The target is a glutaredoxin family protein from a Chloroflexota bacterium, possibly just one domain of it.

Target sequence: MTSNGSDQYRTEVILVTKDACHLCDVAEQILIALGRTLPIRIVKEQIAEKSEFFDRVPVVLIDNCVVSEGKIDLEAVRSAVVAQRLGTGASLLDRDDKR

Starting binder sequence: SQTMTLNYTHKGYKVTLILTIDEENPEPGSGIGEIYIDGEEEEVVELKLYKEEAKSIYELINNVLYDLADRAYAIVDRLAQ

Here is the predicted structure of the unmutated complex.
């Protein structure tokens, strides 16, 4: 048992990227910086040219929902991580009412 | 104060962006943005908080980081010529 174990369930943050992408590089560094204060796990996914995201990269997703794209909104990502972590205990009951 | 550092590579140049903000007094001129290319300081930017609403310190940080990134992009492009 470790004290950081209460937050060992890191929030998975998917960063959709492509090669030779300045904004993607900045987005990744923003997520790394957030990871210093929030328990996140960054998963980089290389985009396929036929993907709907190809012209939208970088795209940040949490729980399969787009949280931010292009110039990444730091507060939007931070808030989405916090909300995901707070909602984990209640997700079973109210998941379908989020419309 | 609070410091955020970004490191990435653009056209073979190592870019470092450093943002330092005085979170106790976040007014225009209360912080510094620094750009380093291959370890050399290229630009120092005094931060400005516009009257237009920043909802939080995070929005201010966000805007300045992308301003620094845009400036760094232009510097590297000039160096690569």
């Amino acid at each position: 048992m470790t004290s950081n174990g209460s937050d060992q369930y890191r929030t998975e943050v998917i960063l959709v990227t492509k090669d030779a992408c300045h904004l993607c590089d900045v987005a990744e560094q923003i997520l790394i910086a957030l990871g210093r204060t929030l328990p996140i796990r960054i998963v980089k996914e290389q985009i396929a040219e036929k993907s709907e995201f190809f012209d939208r990269v970088p795209v940040v997703l949490i729980d399969n929902c787009v949280v931010s794209e292009g110039k990444i909104d730091l507060e939007a990502v931070r808030s989405a991580v916090v909300a995901q972590r707070l909602g984990t205990g209640a997700s079973l009951l109210d998941r379908d009412d989020k419309r | 104060s609070q410091t955020m550092t970004l490191n990435y590579t653009h056209k073979g140049y190592k870019v470092t962006l450093i943002l330092t903000i005085d979170e106790e007094n976040p007014e225009p001129g209360s912080g510094i943005g620094e750009i380093y290319i291959d370890g050399e300081e290229e630009e120092v930017v005094e931060l400005k908080l516009y009257k237009e609403e920043a909802k939080s310190i995070y929005e201010l940080i966000n805007n300045v980081l992308y301003d620094l990134a845009d400036r760094a992009y232009a510097i590297v492009d000039r160096l690569a010529q």

All structures and effects on binding described here are computed predictions, not measurements.

## Trial 1: Y66F+A69I

Y66F+A69I in the binder's helix is predicted to impair binding severely. Binder Tyr66 lies against target Leu23, Val26, Ile30 and Lys71 and hydrogen-bonds to the Ile72 backbone. Phenylalanine lacks the hydroxyl, while isoleucine adds bulk where binder Ala69 meets target Val26. Either could be responsible, and the variant cannot be placed reliably.

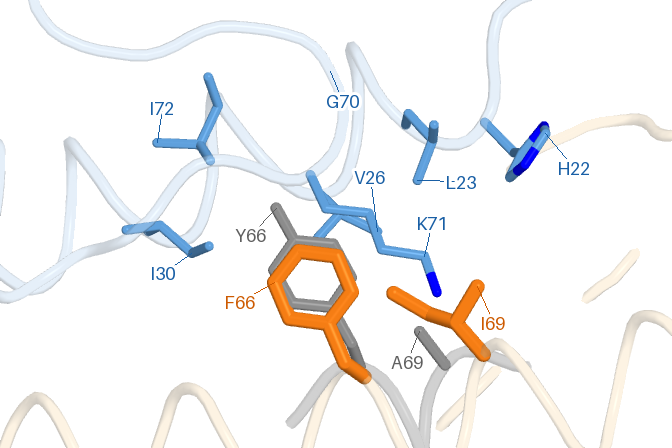
Y66F+A69I near target Leu23, Val26, Ile30 and Ile72, with old side chains gray, new ones orange and target residues blue. Only one of the repeated predictions is pictured each time, with dashes for its possible hydrogen bonds; the description keeps to bonds found in a majority of the models.

## Trial 2: D70A

With D70A, predicted affinity is lower. Binder Asp70, on the helix, forms a salt bridge with target Lys71, which alanine cannot make. Losing that charge pair plausibly explains the decline, though the new binding mode is uncertain.

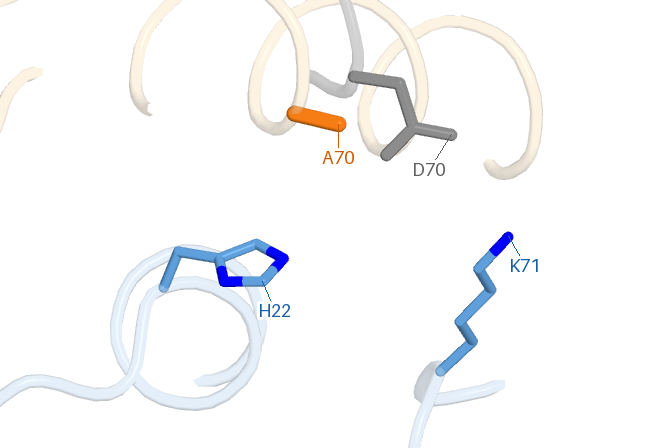
D70A with target His22 and Lys71.

## Trial 3: N7R

N7R is predicted to be harmless but brings no gain, so it is not kept. Binder Asn7, on the first strand, hydrogen-bonds to target Gln29 through its backbone, and arginine preserves that bond. The new positive charge sits near target Arg36, apparently at little cost.

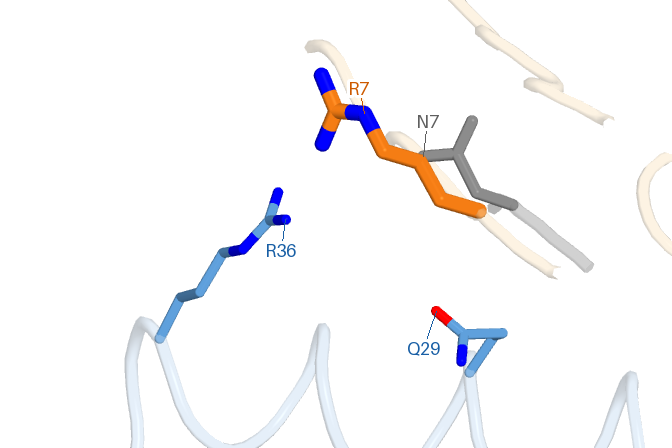
N7R with target Gln29 and Arg36.

## Trial 4: L6H+Y66W

Computed binding goes down sharply with L6H+Y66W, and no dependable complex emerges. Histidine puts a polar ring where binder Leu6, on the first strand, rests against target Gln29. Tryptophan replaces binder Tyr66 with a larger ring that may neither fit beside target Val26 and Ile30 nor keep the bond to Ile72.

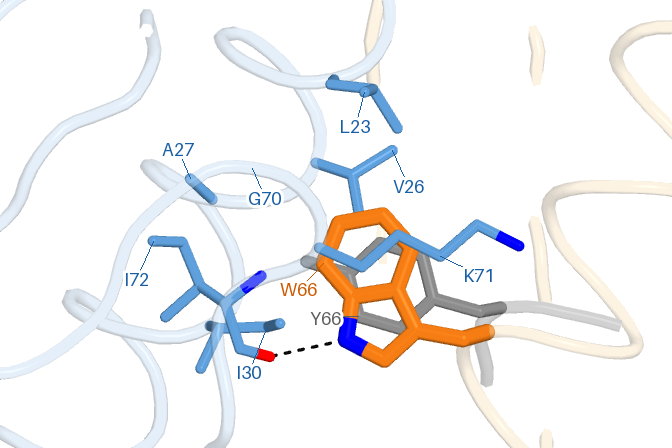
Y66W among target Leu23, Val26, Ile30 and Ile72.

## Trial 5: L6I+A69L

L6I+A69L is predicted to be harmful. Both binder positions stay hydrophobic, but isoleucine branches closer to the backbone beside target Gln29, and leucine needs more room than alanine against target Val26. Shape may be the problem, although the arrangement is too uncertain to show it.

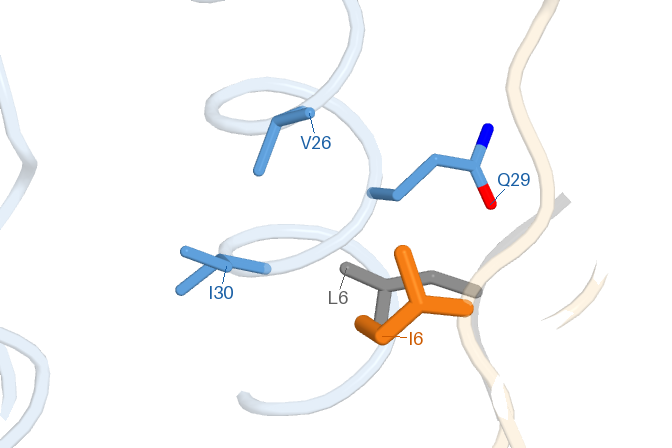
L6I beside target Val26, Gln29 and Ile30.

## Trial 6: S30E+V64A

S30E+V64A is predicted to improve binding and becomes the best design so far. Neither binder position, 30 on the third strand or 64 on the helix, touches the target consistently before or after. The contacts do not explain the gain; an effect on the binder's own fold is possible.

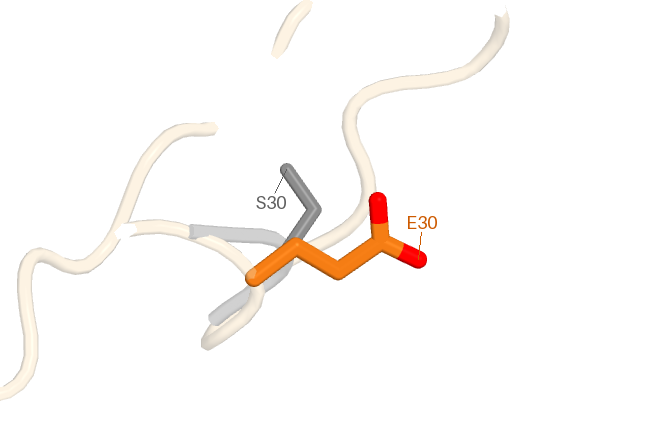
S30E, with no target residue close enough to draw.

## Trial 7: N7H+Y58E

Predicted affinity is far lower with N7H+Y58E, and the binding mode is unresolved. Binder Tyr58, on the helix, lies across target Leu74, Glu75 and Arg78, hydrogen-bonding to the arginine. Glutamate removes the ring and brings negative charge toward target Glu75. That seems likelier to hurt than histidine at binder position 7, whose contact uses the backbone, but the two are not separated.

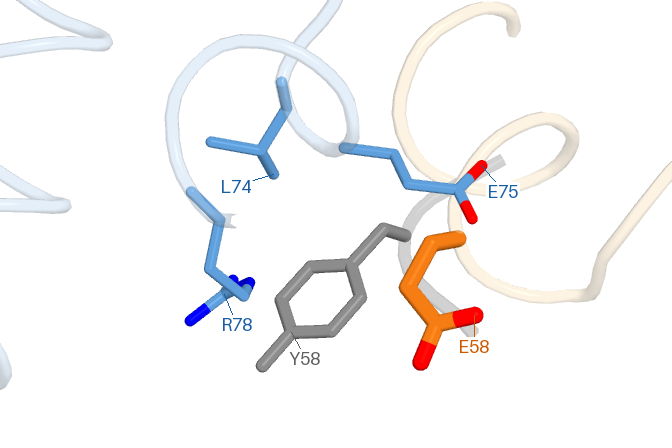
Y58E facing target Leu74, Glu75 and Arg78.

## Trial 8: Y8W+Y66L

Y8W+Y66L is predicted to weaken binding greatly, leaving no trustworthy placement. Binder Tyr8, on the first strand, touches target His22, Asp25, Val26 and Gln29, and tryptophan may be too bulky there. Leucine at binder position 66 gives up both the aromatic ring and the hydroxyl that can reach the target's Ile72 backbone.

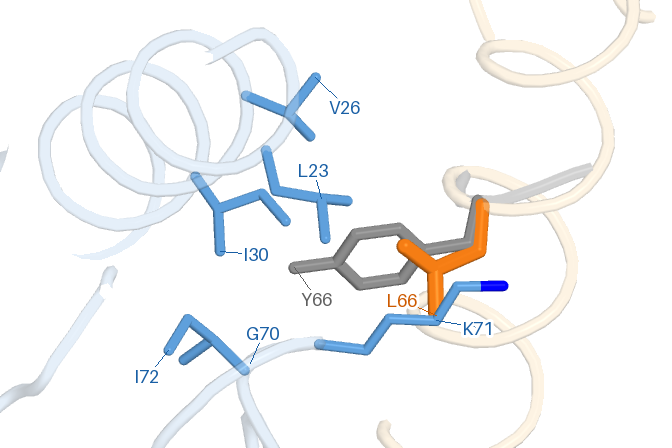
Y66L, laid onto the earlier design's pose, near target Leu23, Val26, Ile30 and Ile72.

## Trial 9: T3P+P28E

Computed binding goes up with T3P+P28E, and both substitutions are carried forward. Binder position 3, in the N-terminal loop, and position 28, on the third strand, make no lasting target contact in either form. Binder Tyr66 even loses touch with target Leu23, so the contacts leave this gain unexplained.

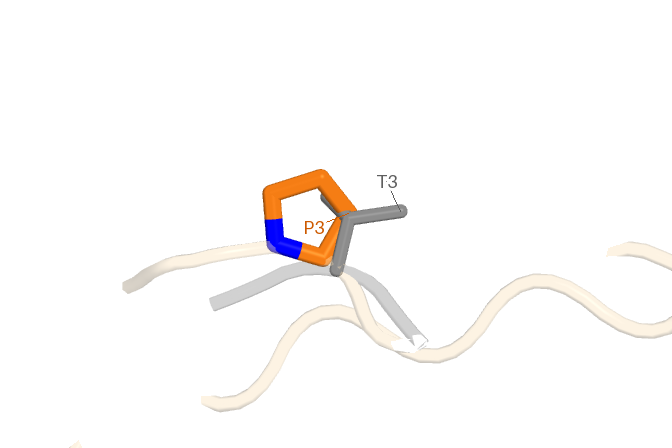
T3P, with no target residue within drawing range.

## Trial 10: L6Y+S56M

L6Y+S56M is predicted to be very harmful. Binder Ser56, in a loop, hydrogen-bonds to target Glu75, and methionine has no equivalent donor. Tyrosine also puts a large ring where binder Leu6 meets target Gln29. Without a credible model of the complex, either remains a possible cause.

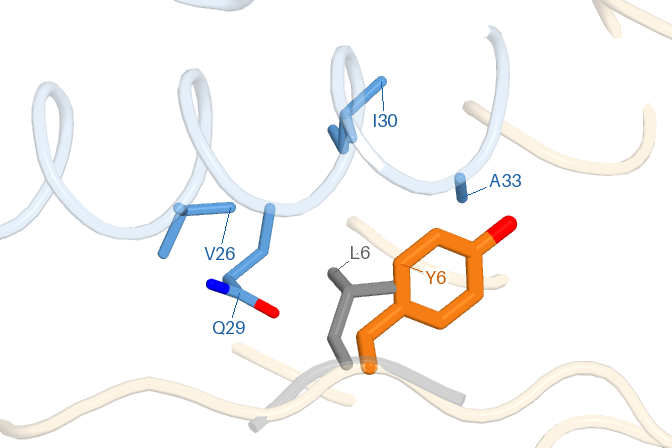
L6Y, superimposed on the earlier design's pose, with target Val26, Gln29, Ile30 and Ala33.

## Trial 11: T9S+N62D

With T9S+N62D, predicted affinity falls steeply and the docking becomes uncertain. Binder Thr9 only grazes target Asp25, whereas binder Asn62, on the helix, hydrogen-bonds to the backbone of target Ile72 and Leu74 and nestles against Asp73 and Leu74. An amide both donates and accepts hydrogen bonds. Aspartate only accepts, and may be repelled by target Asp73, making it the stronger suspect.

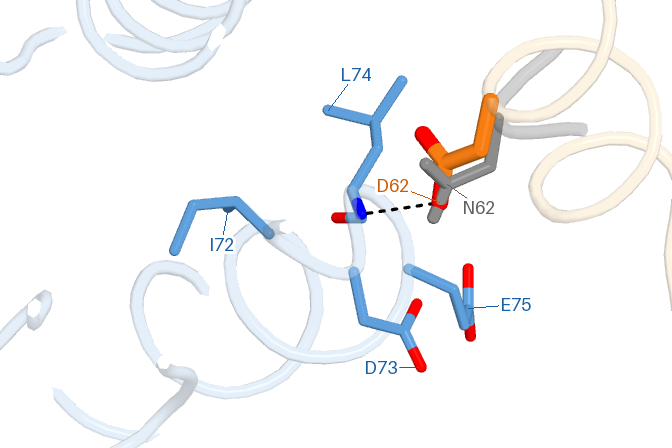
N62D against target Ile72, Asp73, Leu74 and Glu75.

## Trial 12: L6M+L65F

L6M+L65F is predicted to impair binding heavily. Methionine is longer and more flexible than binder Leu6 beside target Gln29. Binder Leu65, on the helix, just brushes target Ile30, and phenylalanine could crowd that spot instead of filling it. No reliable structure is available to settle the matter.

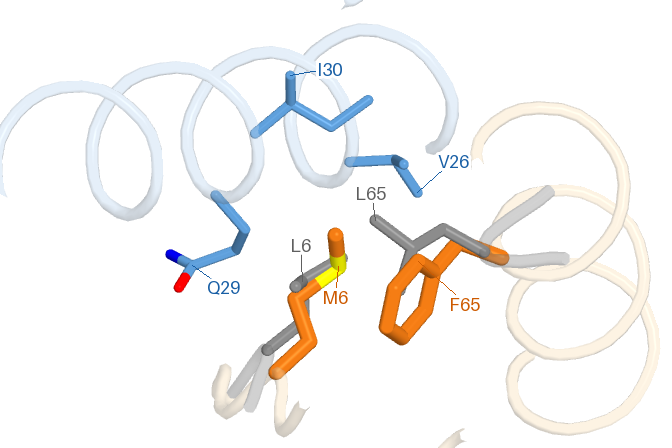
L6M+L65F around target Val26, Gln29 and Ile30.

## Trial 13: Q2H+N62E

Computed binding drops a long way with Q2H+N62E, with no well-defined complex. Binder Gln2, in the terminal loop, has no persistent target contact, so suspicion falls on the loss of binder Asn62. Glutamate, like aspartate, cannot donate a hydrogen bond to the target backbone and brings charge near target Asp73; it is also longer.

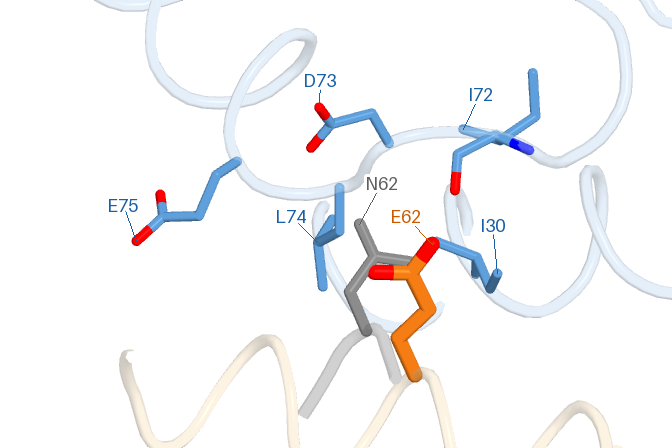
N62E near target Ile72, Asp73, Leu74 and Glu75.

## Trial 14: Y8L

Y8L is predicted to be helpful and gives a new best design so far. Binder Tyr8 touches target His22, Val26 and Gln29, while leucine settles against Asp25 and Val26. Binder His10 gains a hydrogen bond to target His22, perhaps because the smaller neighbor leaves room, and binder Tyr66 regains target Leu23.

The improvement comes even though binder Ala69 leaves target Val26 and binder Asp70 loses its salt bridge to target Lys71. That bridge is apparently dispensable in this arrangement.

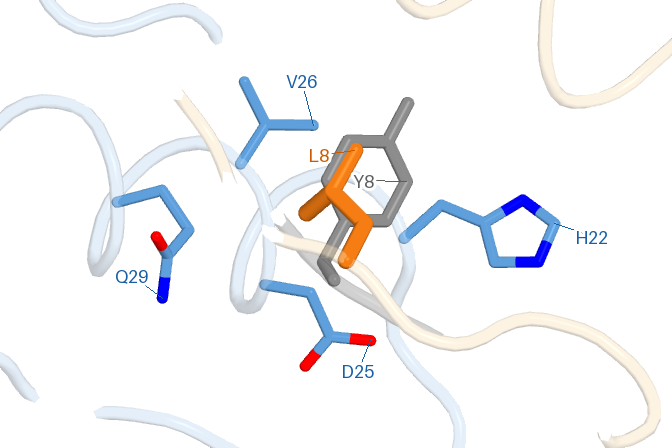
Y8L with target His22, Asp25, Val26 and Gln29.

## Trial 15: L6T+Y73W

Predicted affinity is much lower for L6T+Y73W, and its position on the target is doubtful. Threonine offers target Gln29 less nonpolar surface than binder Leu6 does. Binder Tyr73, on the helix, leans on target His22, where tryptophan might disturb the new bond from binder His10.

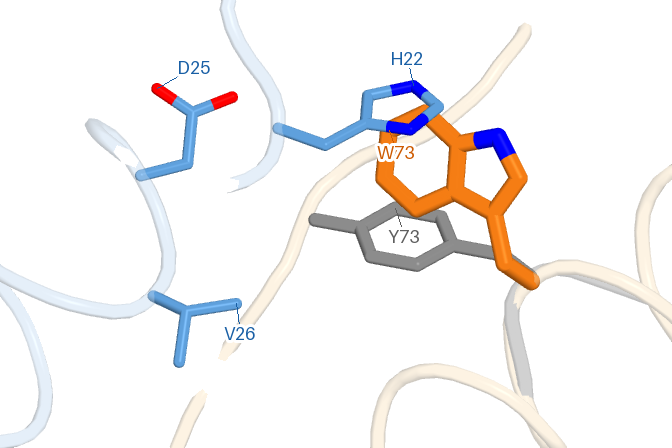
Y73W, overlaid on the earlier design's pose, near target His22, Asp25 and Val26.

## Trial 16: E28P

E28P leaves computed binding about the same and is not adopted. It restores the binder's original proline, and neither residue contacts the target steadily. In this background, then, binder Glu28 is not needed to hold the gain from trial 9.

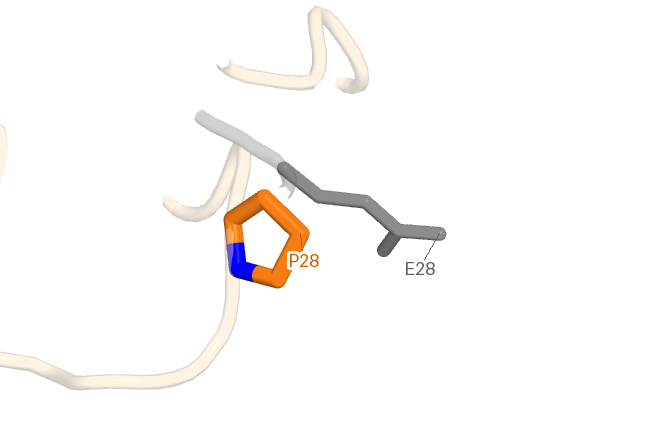
E28P, with no target residue near enough to show.

## Trial 17: L8Y+E43P

L8Y+E43P is predicted to damage binding badly. Binder Leu8 sits against target Asp25 and Val26, but the restored tyrosine only skims Asp25. Binder Met4 gains contact with target Ala33, and binder Leu6 with target Asp25 and Val26. Meanwhile binder Asn7 loses its bond to target Gln29, and binder His10 leaves target His22.

This suggests a shifted first strand and agrees with the preference for leucine in trial 14. However, proline at binder position 43, though away from the target, could also distort the fourth strand.

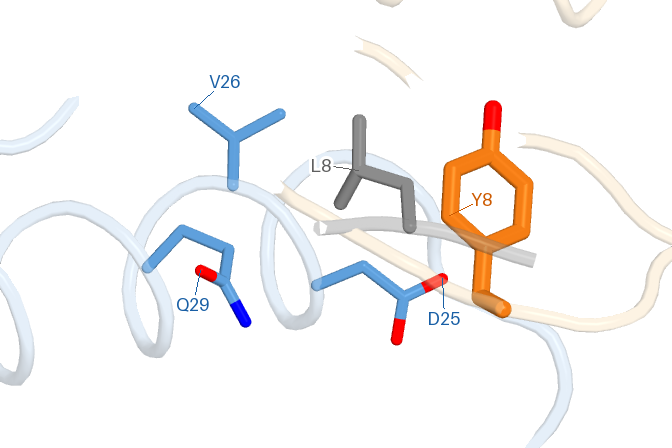
L8Y beside target Asp25, Val26 and Gln29.

## Trial 18: P3T

P3T is predicted to make no real difference, so binder Pro3 stays. Neither residue holds a target contact. Each substitution from trial 9 has now been reversed alone with little effect, so neither can be credited with that gain.

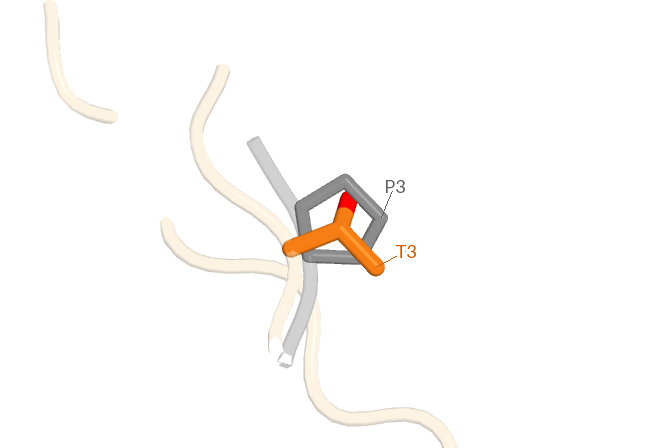
P3T, with no target residue close enough to appear.

## Trial 19: M4Q+Y58K

Computed binding goes down drastically with M4Q+Y58K, and the complex is poorly defined. Binder Met4, on the first strand, has only a glancing contact with target Ala33. Lysine at binder position 58 removes the ring covering target Leu74 and brings positive charge toward Arg78. Both charges have now fared poorly here, suggesting that the ring matters, although neither was tried alone.

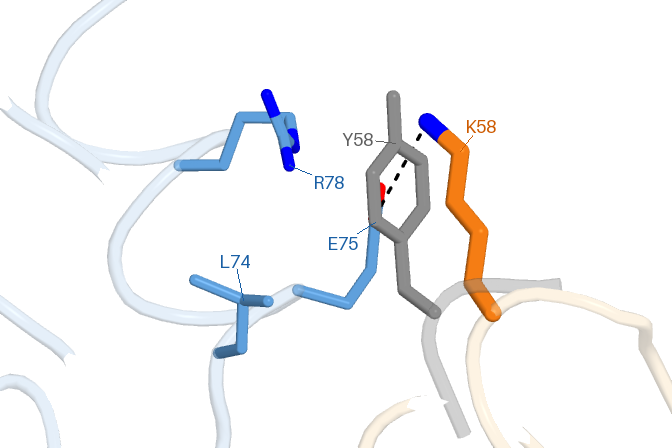
Y58K facing target Leu74, Glu75 and Arg78.

## What the target wants

The best design overall comes from trial 14 and carries T3P+Y8L+P28E+S30E+V64A. Its predicted binding is far better than the starting design's, and its interface is modelled with confidence.

Final binder sequence: SQPMTLNLTHKGYKVTLILTIDEENPEEGEGIGEIYIDGEEEEVVELKLYKEEAKSIYELINNALYDLADRAYAIVDRLAQ

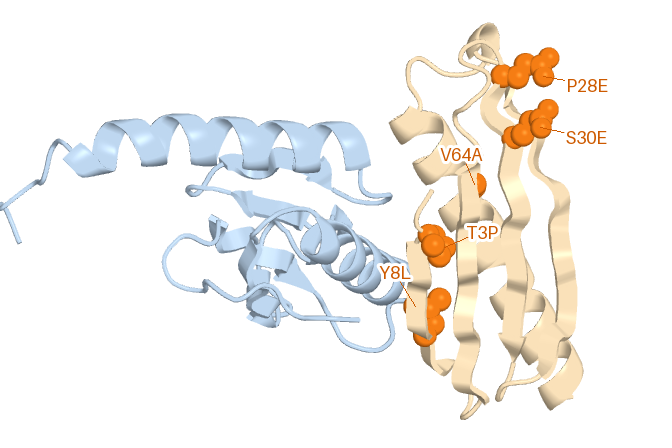
The whole final complex, with the target pale blue, the binder pale orange and side chains that differ from the start as orange spheres.

The predictions favor a binder helix that covers the target's hydrophobic surface while hydrogen-bonding to its exposed loop backbone. Binder Tyr66 does both, lying on target Leu23, Val26 and Ile30 and bonding to Ile72. Binder position 62 appears to need asparagine's neutral amide for the backbone of target Ile72 and Leu74. Binder Tyr58 supplies a ring and hydrogen bond at target Leu74, Glu75 and Arg78, supported by binder Ser56 bonding to target Glu75. The binder's aliphatic Ile61 and Leu65 cover target Leu74 and Ile30, respectively.

On the binder's first strand, the predictions favor leucine at position 6 against target Gln29 and leucine over tyrosine at position 8 against target Asp25 and Val26. Binder His10 and Tyr73 together engage target His22. Binder position 7 works through its backbone and tolerates arginine.

They disfavor charge at binder positions 58 and 62, replacing Leu6, Ser56 or Tyr66, and adding bulk at 65, 69 or 73. These warnings all rest on paired substitutions, so they are less certain than the preference for Leu8. Removing binder Asp70 is also unfavorable in the starting design, although the final one no longer uses its salt bridge.